The target is nucleoside 2-deoxyribosyltransferase from Sphingobacterium, with the sequence: MNKTQVTVYIAGPISGHDDLNRSAFKTMQDELESLGFHTLNPHEFCESIKSPNPSDPKYYRAGMITLASQATDIIFLDGWQYSAGAQLEHKAAALFGIGIHFSTEDLIRKYSNQ

The starting binder is a nanobody, numbered sequentially along its chain: QVQLVESGGGLVQPGGSLRLSCAASGSLFDDMVVGWYRQAPGEQRESVASMNTKGKAYYADSVKGRFTISRDNAKNTVALQMNSLKPEDTAVYYCHAILLYNRRLTSYWGQGTQVTVSS

The predicted pose of the binder on its target:
Amino acid sequence: MNKTQVTVYIAGPISGHDDLNRSAFKTMQDELESLGFHTLNPHEFCESIKSPNPSDPKYYRAGMITLASQATDIIFLDGWQYSAGAQLEHKAAALFGIGIHFSTEDLIRKYSNQ
Amino acid sequence: QVQLVESGGGLVQPGGSLRLSCAASGSLFDDMVVGWYRQAPGEQRESVASMNTKGKAYYADSVKGRFTISRDNAKNTVALQMNSLKPEDTAVYYCHAILLYNRRLTSYWGQGTQVTVSS
């Protein structure tokens, strides 16, 4: 992991939403990138997985590999508490020492005071 | 310390065009998110356009299709091409940069340049 680069994984509910929550992920991604953060958006790095089941284990595995190998921080979208994938990523981030955030203000505060 | 210097403001008629330019000091420009804010009298400062380190541009809804942001990393400049100007675009325009370097986020502002759109 490159300690000089800040890379933020975006976590949140996907199944059960009309557009698989793509607009919420994209909105957060655009906001973070407009502040200079690098982002990891599951709708982008999972794009090659073509499964009719949004809970396919391949999605969970891809998310975990990407989180563990590339992220310095994770940010949770609204409703993450009801998402099995996001709950798993929350627990994993805590154990991996990945910074956990629930708002862009939290990220700004962390990196403005370092 | 990064210094930002704007140029290109002035008086223009409605429907006209202006090009703002901002020169940044130092060797870290490629690592900055750069952009433009504006503030009209009695209003809050608002984002107009920005460009991230990968060259992706973001625009306020009020300026989409009329304004174009660009950057030249070799010259340490960011520019705002403003077309189809309206009286409501009258404001002081500020160059802005965000640097996330060594895990520290720092914000820099220019002095501002006045843009006035009036007949």
């Amino acid at each position: 992991m490159n300690k000089t680069q800040v890379t933020v994984y975006i976590a949140g509910p996907i199944s059960g939403h009309d557009d698989l929550n793509r607009s919420a992920f994209k909105t957060m991604q655009d906001e973070l990138e407009s502040l200079g953060f690098h982002t990891l958006n599951p709708h982008e790095f999972c794009e090659s997985i073509k499964s009719p089941n949004p809970s396919d284990p391949k999605y969970y595995r891809a998310g975990m590999i990407t989180l563990a190998s590339q992220a310095t921080d994770i940010i949770f979208l609204d409703g993450w508490q009801y998402s099995a994938g996001a709950q798993l990523e929350h627990k994993a981030a805590a154990l991996f020492g990945i910074g956990i955030h629930f708002s862009t203000e939290d990220l700004i505060r962390k990196y403005s005071n370092q | 310390q990064v210094q930002l210097v704007e140029s290109g403001g002035g008086l223009v008629q409605p429907g006209g065009s202006l090009r703002l330019s901002c020169a940044a000091s130092g060797s870290l420009f490629d690592d900055m998110v750069v952009g433009w804010y504006r503030q009209a009298p009695g209003e809050q400062r608002e984002s107009v356009a920005s460009m991230n380190t990968k060259g992706k541009a973001y625009y306020a809804d009020s300026v989409k299709g009329r304004f174009t942001i660009s950057r030249d990393n070799a010259k340490n400049t960011v520019a705002l091409q403003m077309n189809s100007l309206k009286p409501e675009d009258t404001a002081v325009y500020y160059c802005h940069a965000i640097l996330l370097y060594n895990r520290r986020l720092t914000s820099y502002w220019g002095q501002g340049t006045q843009v006035t759109v009036s007949s």

All structures and outcomes described here are computed predictions, and no binding has been measured.

The p.Tyr58Phe/p.Ser107Met mutant is predicted to bind the target more avidly than the starting design. In CDR2, Tyr58 lies against the target's helical residues Asp30 and Ser34; phenylalanine, lacking the hydroxyl, keeps this packing and extends it to Glu33. The binder's Lys56 also gains a salt bridge to that glutamate. In CDR3, Met107 just reaches target Ile108, where serine has no stable contact. The effects of the two substitutions cannot be separated, and both pass into what is now the current lead.

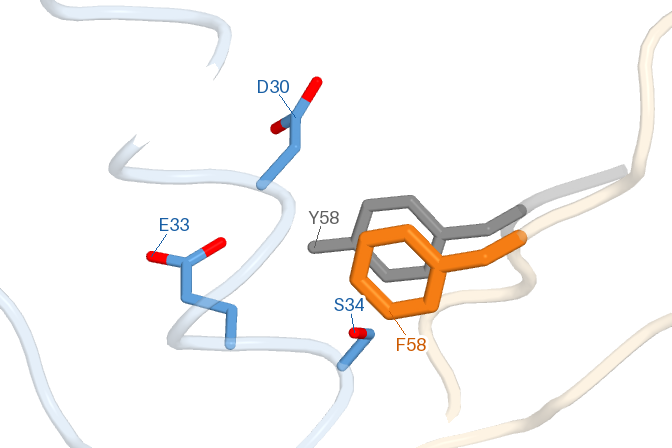
The p.Tyr58Phe substitution, with the old side chain in gray, the new in orange, and target Asp30, Glu33 and Ser34 in blue. The close-ups each come from a single predicted structure, whose polar contacts are dashed; some don't hold up in repeat predictions, and the text doesn't count them.

For p.Val33Ser/p.Lys56Gln, the predicted verdict is a loss. Val33, in CDR1, grazes target Ser34, Leu35 and Gly36, whereas serine hydrogen-bonds to the backbone of Ser34. Gln56 gives up the salt bridges to target Asp30 and Glu33, retaining only a light contact with the latter. Although the binder's Lys54 now pairs with that glutamate, removing a positive charge opposite an acidic patch is a plausible cost, as is making position 33 polar.

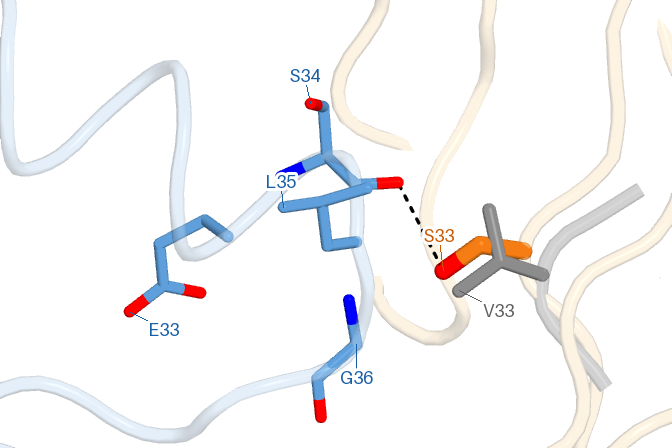
The p.Val33Ser substitution beside target Glu33, Ser34, Leu35 and Gly36.

The computed binding outlook for p.Asn52Ile/p.Ile98Val is negative. In CDR2, Asn52 skims target Glu33, and isoleucine adds only an equally faint contact with Ser34. In CDR3, Ile98 rests on target Leu35, which the shorter valine scarcely reaches. The binder's Arg103 also loses its hydrogen bond to the backbone of target Lys3. Looser hydrophobic packing may contribute, though neither substitution is tested alone.

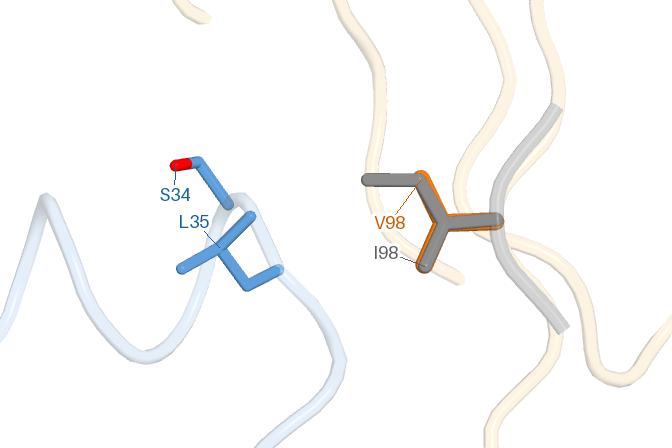
The p.Ile98Val substitution with target Ser34 and Leu35.

The p.Leu105Trp mutant is expected to bind more tightly than the current lead. Leu105, in CDR3, sits against target Phe37 and Tyr111 and shares a main-chain hydrogen bond with Tyr111. Tryptophan preserves these interactions, extends the packing to target Ile108 and hydrogen-bonds to the backbone of target Leu35. The indole appears to suit this site because it combines a broad nonpolar face with an NH donor. This mutant becomes the current lead.

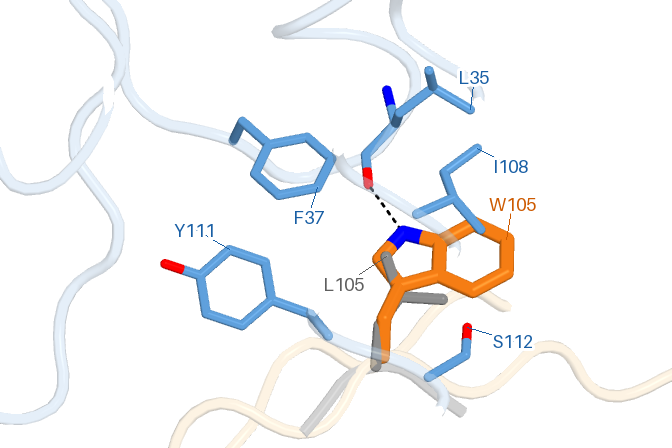
The p.Leu105Trp substitution among target Leu35, Phe37, Ile108 and Tyr111.

The computed verdict on p.Val33Ile/p.Arg103Lys is a large loss. Isoleucine presses on target Gly36, where valine only brushes the stretch from Glu33 to Gly36. In CDR3, Lys103 stays against target Tyr111 but lacks the hydrogen bond that arginine makes to the backbone of target Lys3. Crowding at position 33, loss of the far-reaching guanidinium group at 103, or both could be responsible.

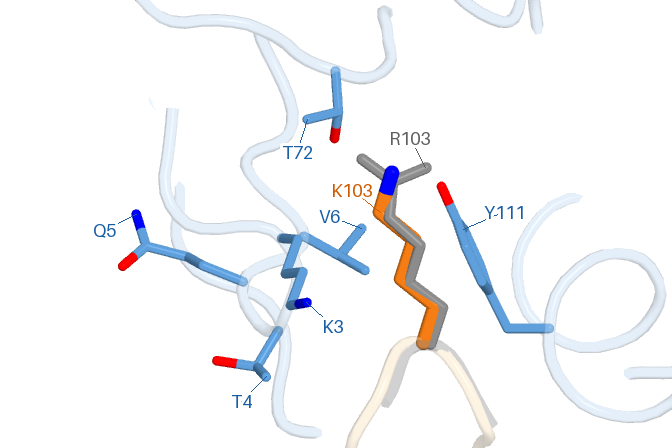
The p.Arg103Lys substitution with target Lys3, Thr4, Val6 and Tyr111.

For p.Val33Leu, the predicted binding outlook is negative. Leucine turns the glancing contacts of valine into firmer packing against target Ser34 and Gly36, where a helix gives way to a loop. More contact is therefore not necessarily favorable. One reading is that this surface leaves little room, so that a longer side chain is accommodated at some expense to the surrounding fit.

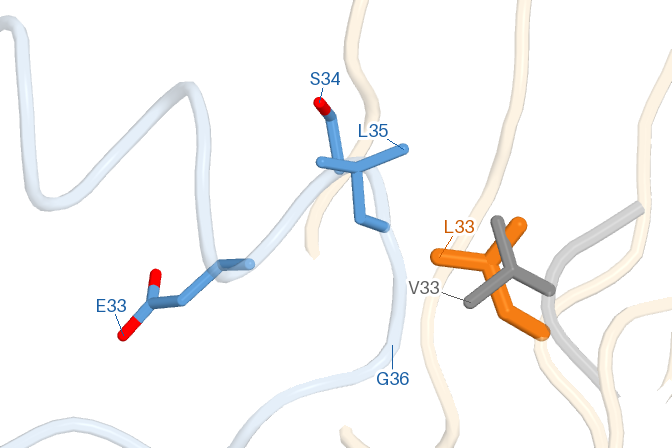
The p.Val33Leu substitution facing target Glu33, Ser34, Leu35 and Gly36.

The p.Leu100Ser/p.Arg103Met mutant is predicted to bind less avidly than the current lead. Leu100, in CDR3, covers the hydrophobic target residues Val6 and Phe37, while the small, polar serine merely grazes Gly36 and Phe37. Met103 spreads over target Thr4, Val6, Thr72 and Tyr111, but its side chain cannot donate arginine's hydrogen bond to the Lys3 backbone. Its wider packing seems insufficient to repay what the two positions give up.

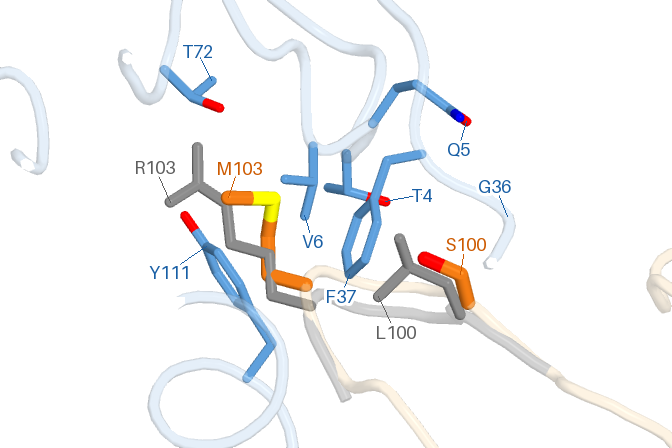
The p.Leu100Ser/p.Arg103Met substitutions with target Thr4, Val6, Phe37, Thr72 and Tyr111.

For p.Lys54Arg, the predicted verdict is neutral. Lys54, in CDR2, makes marginal contact with His38 on a target strand, and arginine forms a hydrogen bond to it. Such a bond may gain little because both partners must surrender interactions with water. The current lead keeps its lysine.

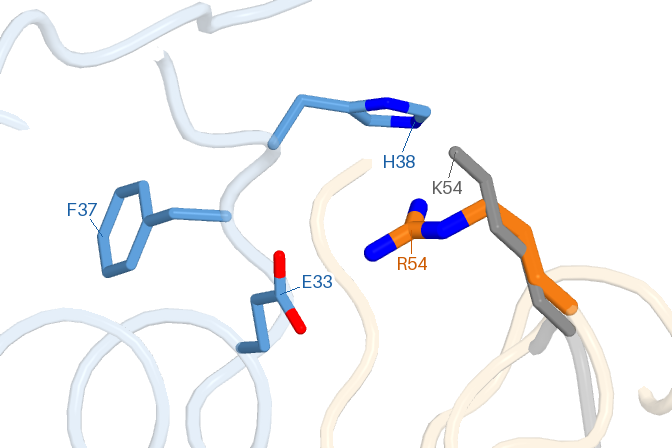
The p.Lys54Arg substitution near target Glu33, Phe37 and His38.

The modelled binding outlook for p.Ser50Thr/p.Leu100Lys is strongly negative. In the current lead, Ser50 of CDR2 lightly meets target Ser34, and Leu100 lies on target Val6 and Phe37. The mutant cannot be placed reliably on the target, so its contacts are unknown. Bringing a charge onto a hydrophobic patch is a reasonable explanation, although the extra methyl group at position 50 may also matter.

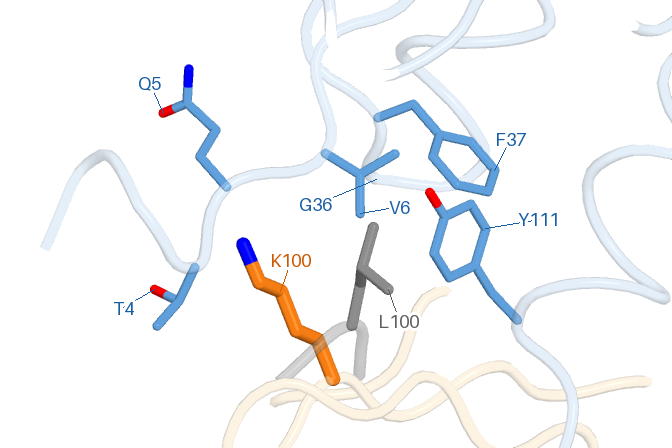
The p.Leu100Lys substitution with target Val6, Gly36, Phe37 and Tyr111.

The p.Val33Ala/p.Trp105Gln mutant is predicted to bind far less avidly than the current lead. Alanine trims the side chain facing target Glu33 to Gly36, and glutamine removes the ring that spans target Phe37, Ile108 and Tyr111. Again no dependable arrangement of the complex emerges. Both substitutions reduce nonpolar surface, but this mutant alone cannot apportion the loss.

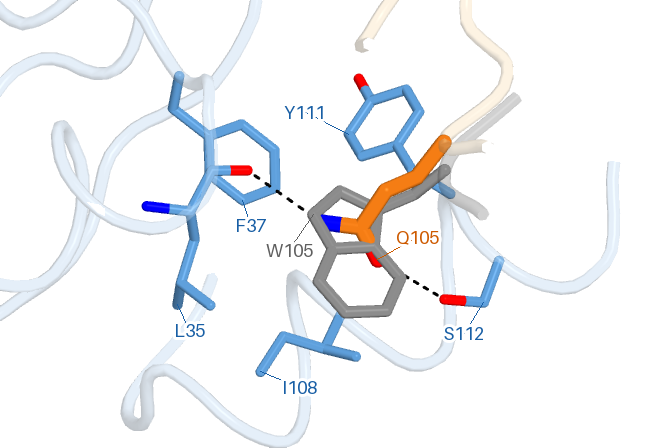
The p.Trp105Gln substitution with target Leu35, Phe37, Ile108 and Tyr111.

The modelled verdict on p.Ser50Glu/p.Arg103Lys is a loss. Glu50 forfeits serine's slight contact with target Ser34 and finds no lasting partner. Lys103 lies along target Thr4 and Tyr111, once more without the hydrogen bond to the Lys3 backbone. The recurrence suggests that this bond is useful, although a negative charge near the target's acidic helix could also be unfavorable.

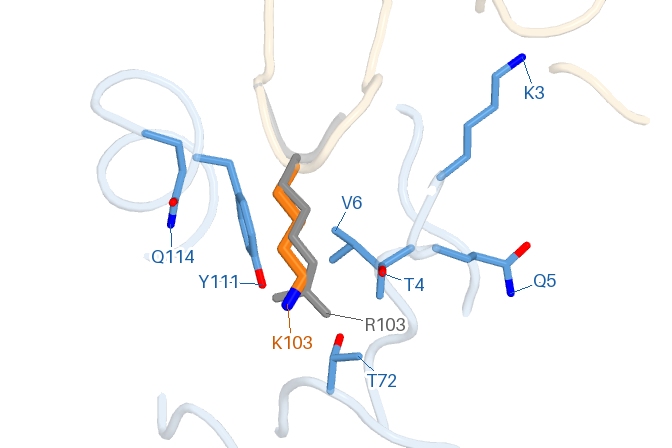
The p.Arg103Lys substitution beside target Lys3, Thr4, Tyr111 and Gln114.

For p.Trp105Gln alone, the predicted binding outlook is strongly negative. Glutamine retains the hydrogen bonds to the backbones of target Leu35 and Tyr111 and still leans on Tyr111. Its main chain and the binder's Thr106 even gain hydrogen bonds to target Asn113. What disappears is the packing against target Phe37 and Ile108. Together with the advantage of tryptophan over leucine, this implies that position 105 depends on hydrophobic coverage, which added polar contacts do not replace.

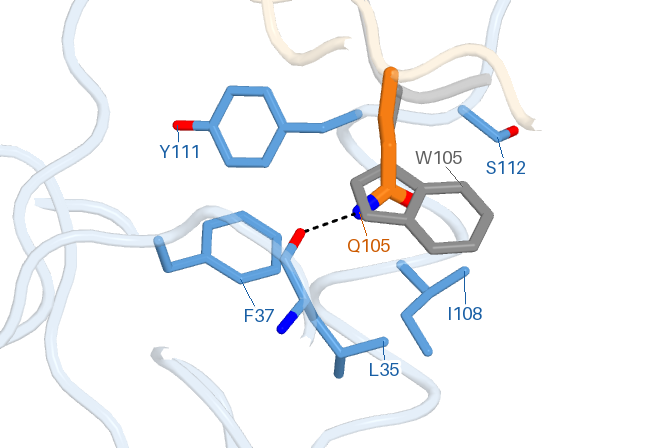
The p.Trp105Gln substitution among target Leu35, Phe37, Ile108, Tyr111 and Ser112.

The p.Arg104Gln mutant is predicted to bind about as well as the current lead. Arg104, in CDR3, only skirts Tyr111 and Gln114 at the target's C-terminal end, whereas glutamine hydrogen-bonds to the backbones of target Tyr111 and Ser112. These bonds may simply replace ones made with water, and the substitution is not retained.

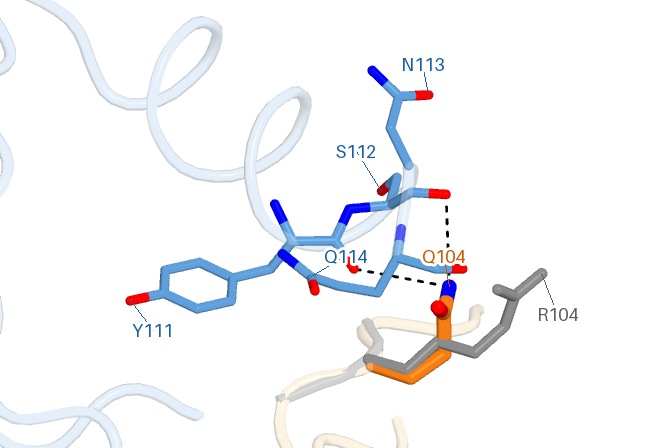
The p.Arg104Gln substitution with target Tyr111, Ser112, Asn113 and Gln114.

For p.Ile98Tyr, the computed verdict is a loss. Tyrosine maintains isoleucine's contact with target Leu35 and adds packing against Ser34, so the contacts alone do not explain the result. Possibly a large, rigid ring fits the end of this helix less comfortably than a branched aliphatic chain.

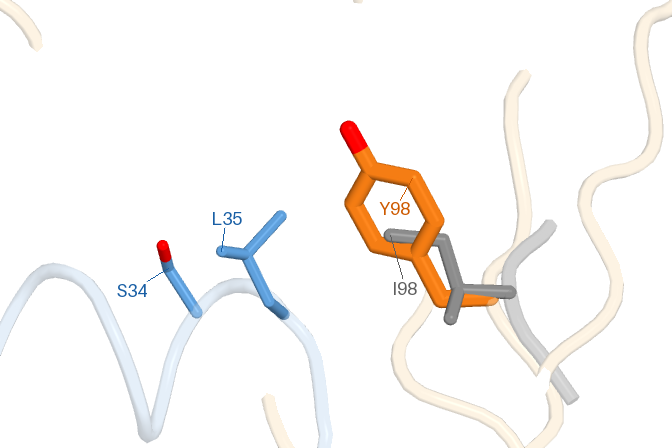
The p.Ile98Tyr substitution beside target Ser34 and Leu35.

The modelled binding outlook for p.Arg104Val is neutral. Valine keeps arginine's faint contact with target Tyr111 and drops the one with Gln114. Charged, polar and nonpolar side chains thus fare alike at position 104, which suggests that this side chain contributes little. Arginine remains in the current lead.

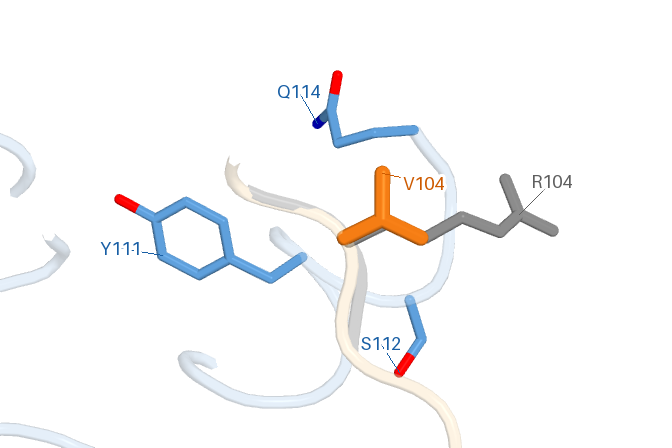
The p.Arg104Val substitution near target Tyr111, Ser112 and Gln114.

The p.Asn102Tyr mutant is expected to bind much as the current lead does. Asparagine and tyrosine at this CDR3 position both make only passing contact with Thr4, in the target's N-terminal loop. The ring apparently finds no additional surface to cover, and it is not carried forward.

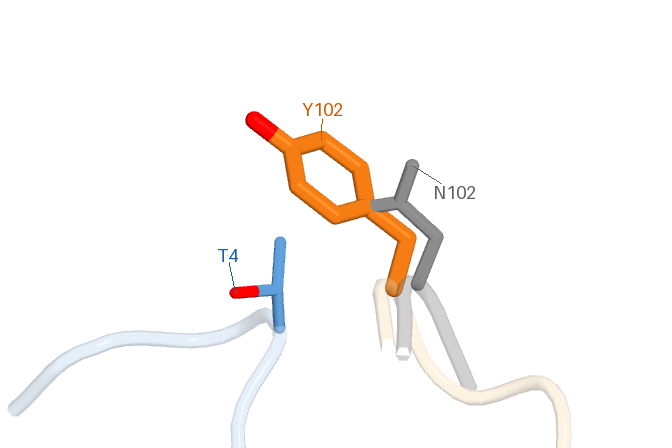
The p.Asn102Tyr substitution next to target Thr4.

The predicted verdict on p.Thr53Pro is a gain. Neither threonine nor proline at this CDR2 position holds a persistent contact with the target, but the binder's Val33 now settles more closely against target Ser34. The effect is presumably indirect: proline restricts the backbone and may hold the loop in a shape that helps neighboring residues fit. This mutant becomes the current lead.

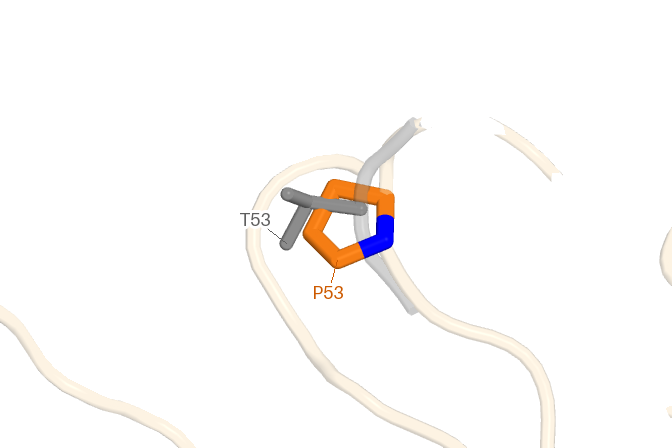
The p.Thr53Pro substitution, with no target residue near enough to be drawn.

With Pro53 in place, the computed binding outlook for p.Arg104Gln is neutral. Arginine grazes target Tyr111 and Gln114, and glutamine brushes these and Ser112 without forming the hydrogen bonds seen earlier. A similar outcome with and without those bonds supports the view that they add little. The current lead is unchanged.

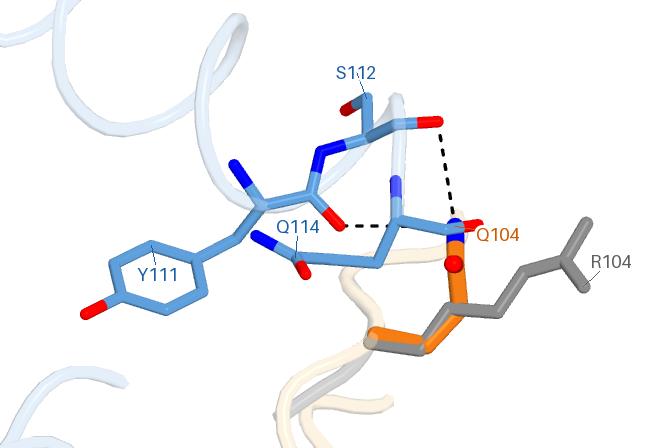
The p.Arg104Gln substitution beside target Tyr111, Ser112 and Gln114.

On the same background, the p.Lys54Arg mutant is expected to bind about as avidly as the current lead. Arginine both hydrogen-bonds to and lies against target His38, which lysine hardly reaches. The closer engagement again brings no clear predicted benefit, perhaps because of the cost of shedding water and ordering a flexible side chain. Lysine is kept.

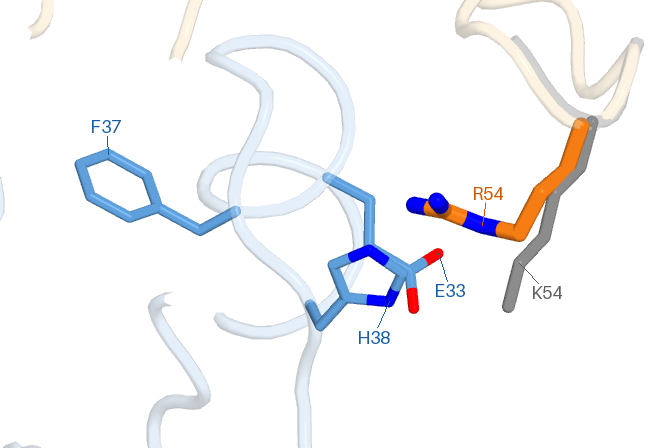
The p.Lys54Arg substitution with target Glu33, Phe37 and His38.

The best design overall is therefore p.Thr53Pro/p.Tyr58Phe/p.Leu105Trp/p.Ser107Met. It is predicted to be a far better binder than the starting nanobody, and its interface is modelled with confidence. Its sequence is: QVQLVESGGGLVQPGGSLRLSCAASGSLFDDMVVGWYRQAPGEQRESVASMNPKGKAFYADSVKGRFTISRDNAKNTVALQMNSLKPEDTAVYYCHAILLYNRRWTMYWGQGTQVTVSS

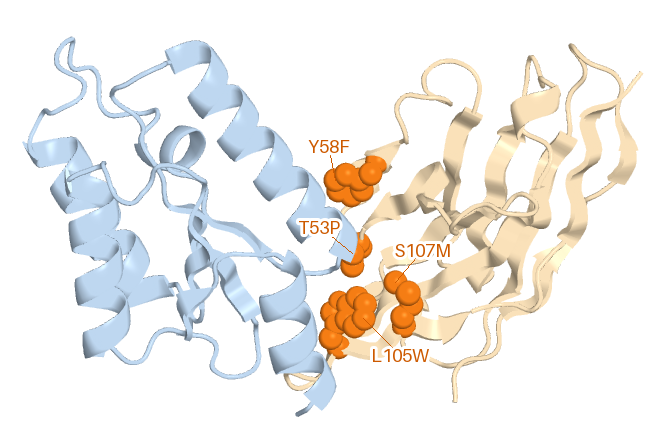
The whole final complex, with the target in pale blue, the binder in pale orange and the side chains that differ from the start as orange spheres.

Against this target, the predictions favor a CDR3 that covers the hydrophobic surface formed by target Val6, Leu35, Phe37, Ile108 and Tyr111. The clearest preference is for tryptophan at binder position 105, where broad packing accompanies backbone hydrogen bonds. Isoleucine at 98 suits target Leu35, and leucine at 100 suits target Val6 and Phe37. Arginine at 103 reaches the backbone of target Lys3 and, in the final complex, also hydrogen-bonds to target Tyr111, despite the like charge of target Lys110 nearby. The evidence for positions 100 and 103, however, comes only from paired substitutions.

Along the target helix bearing Asp30, Glu33 and Ser34, the favored binder has a compact valine at 33, an aromatic ring at 58 and a lysine at 56, which pairs with the acidic residues although target Lys26 lies close. Proline at 53 appears to help without touching the target. The predictions argue against glutamine at 105 and against added bulk at 33 or 98. With less certainty, they also disfavor polar or charged residues at 100, a shorter side chain at 98, and the removal of Lys56 or Arg103. The substitutions tried at binder positions 54, 102 and 104 leave predicted binding essentially unchanged, even when they add hydrogen bonds.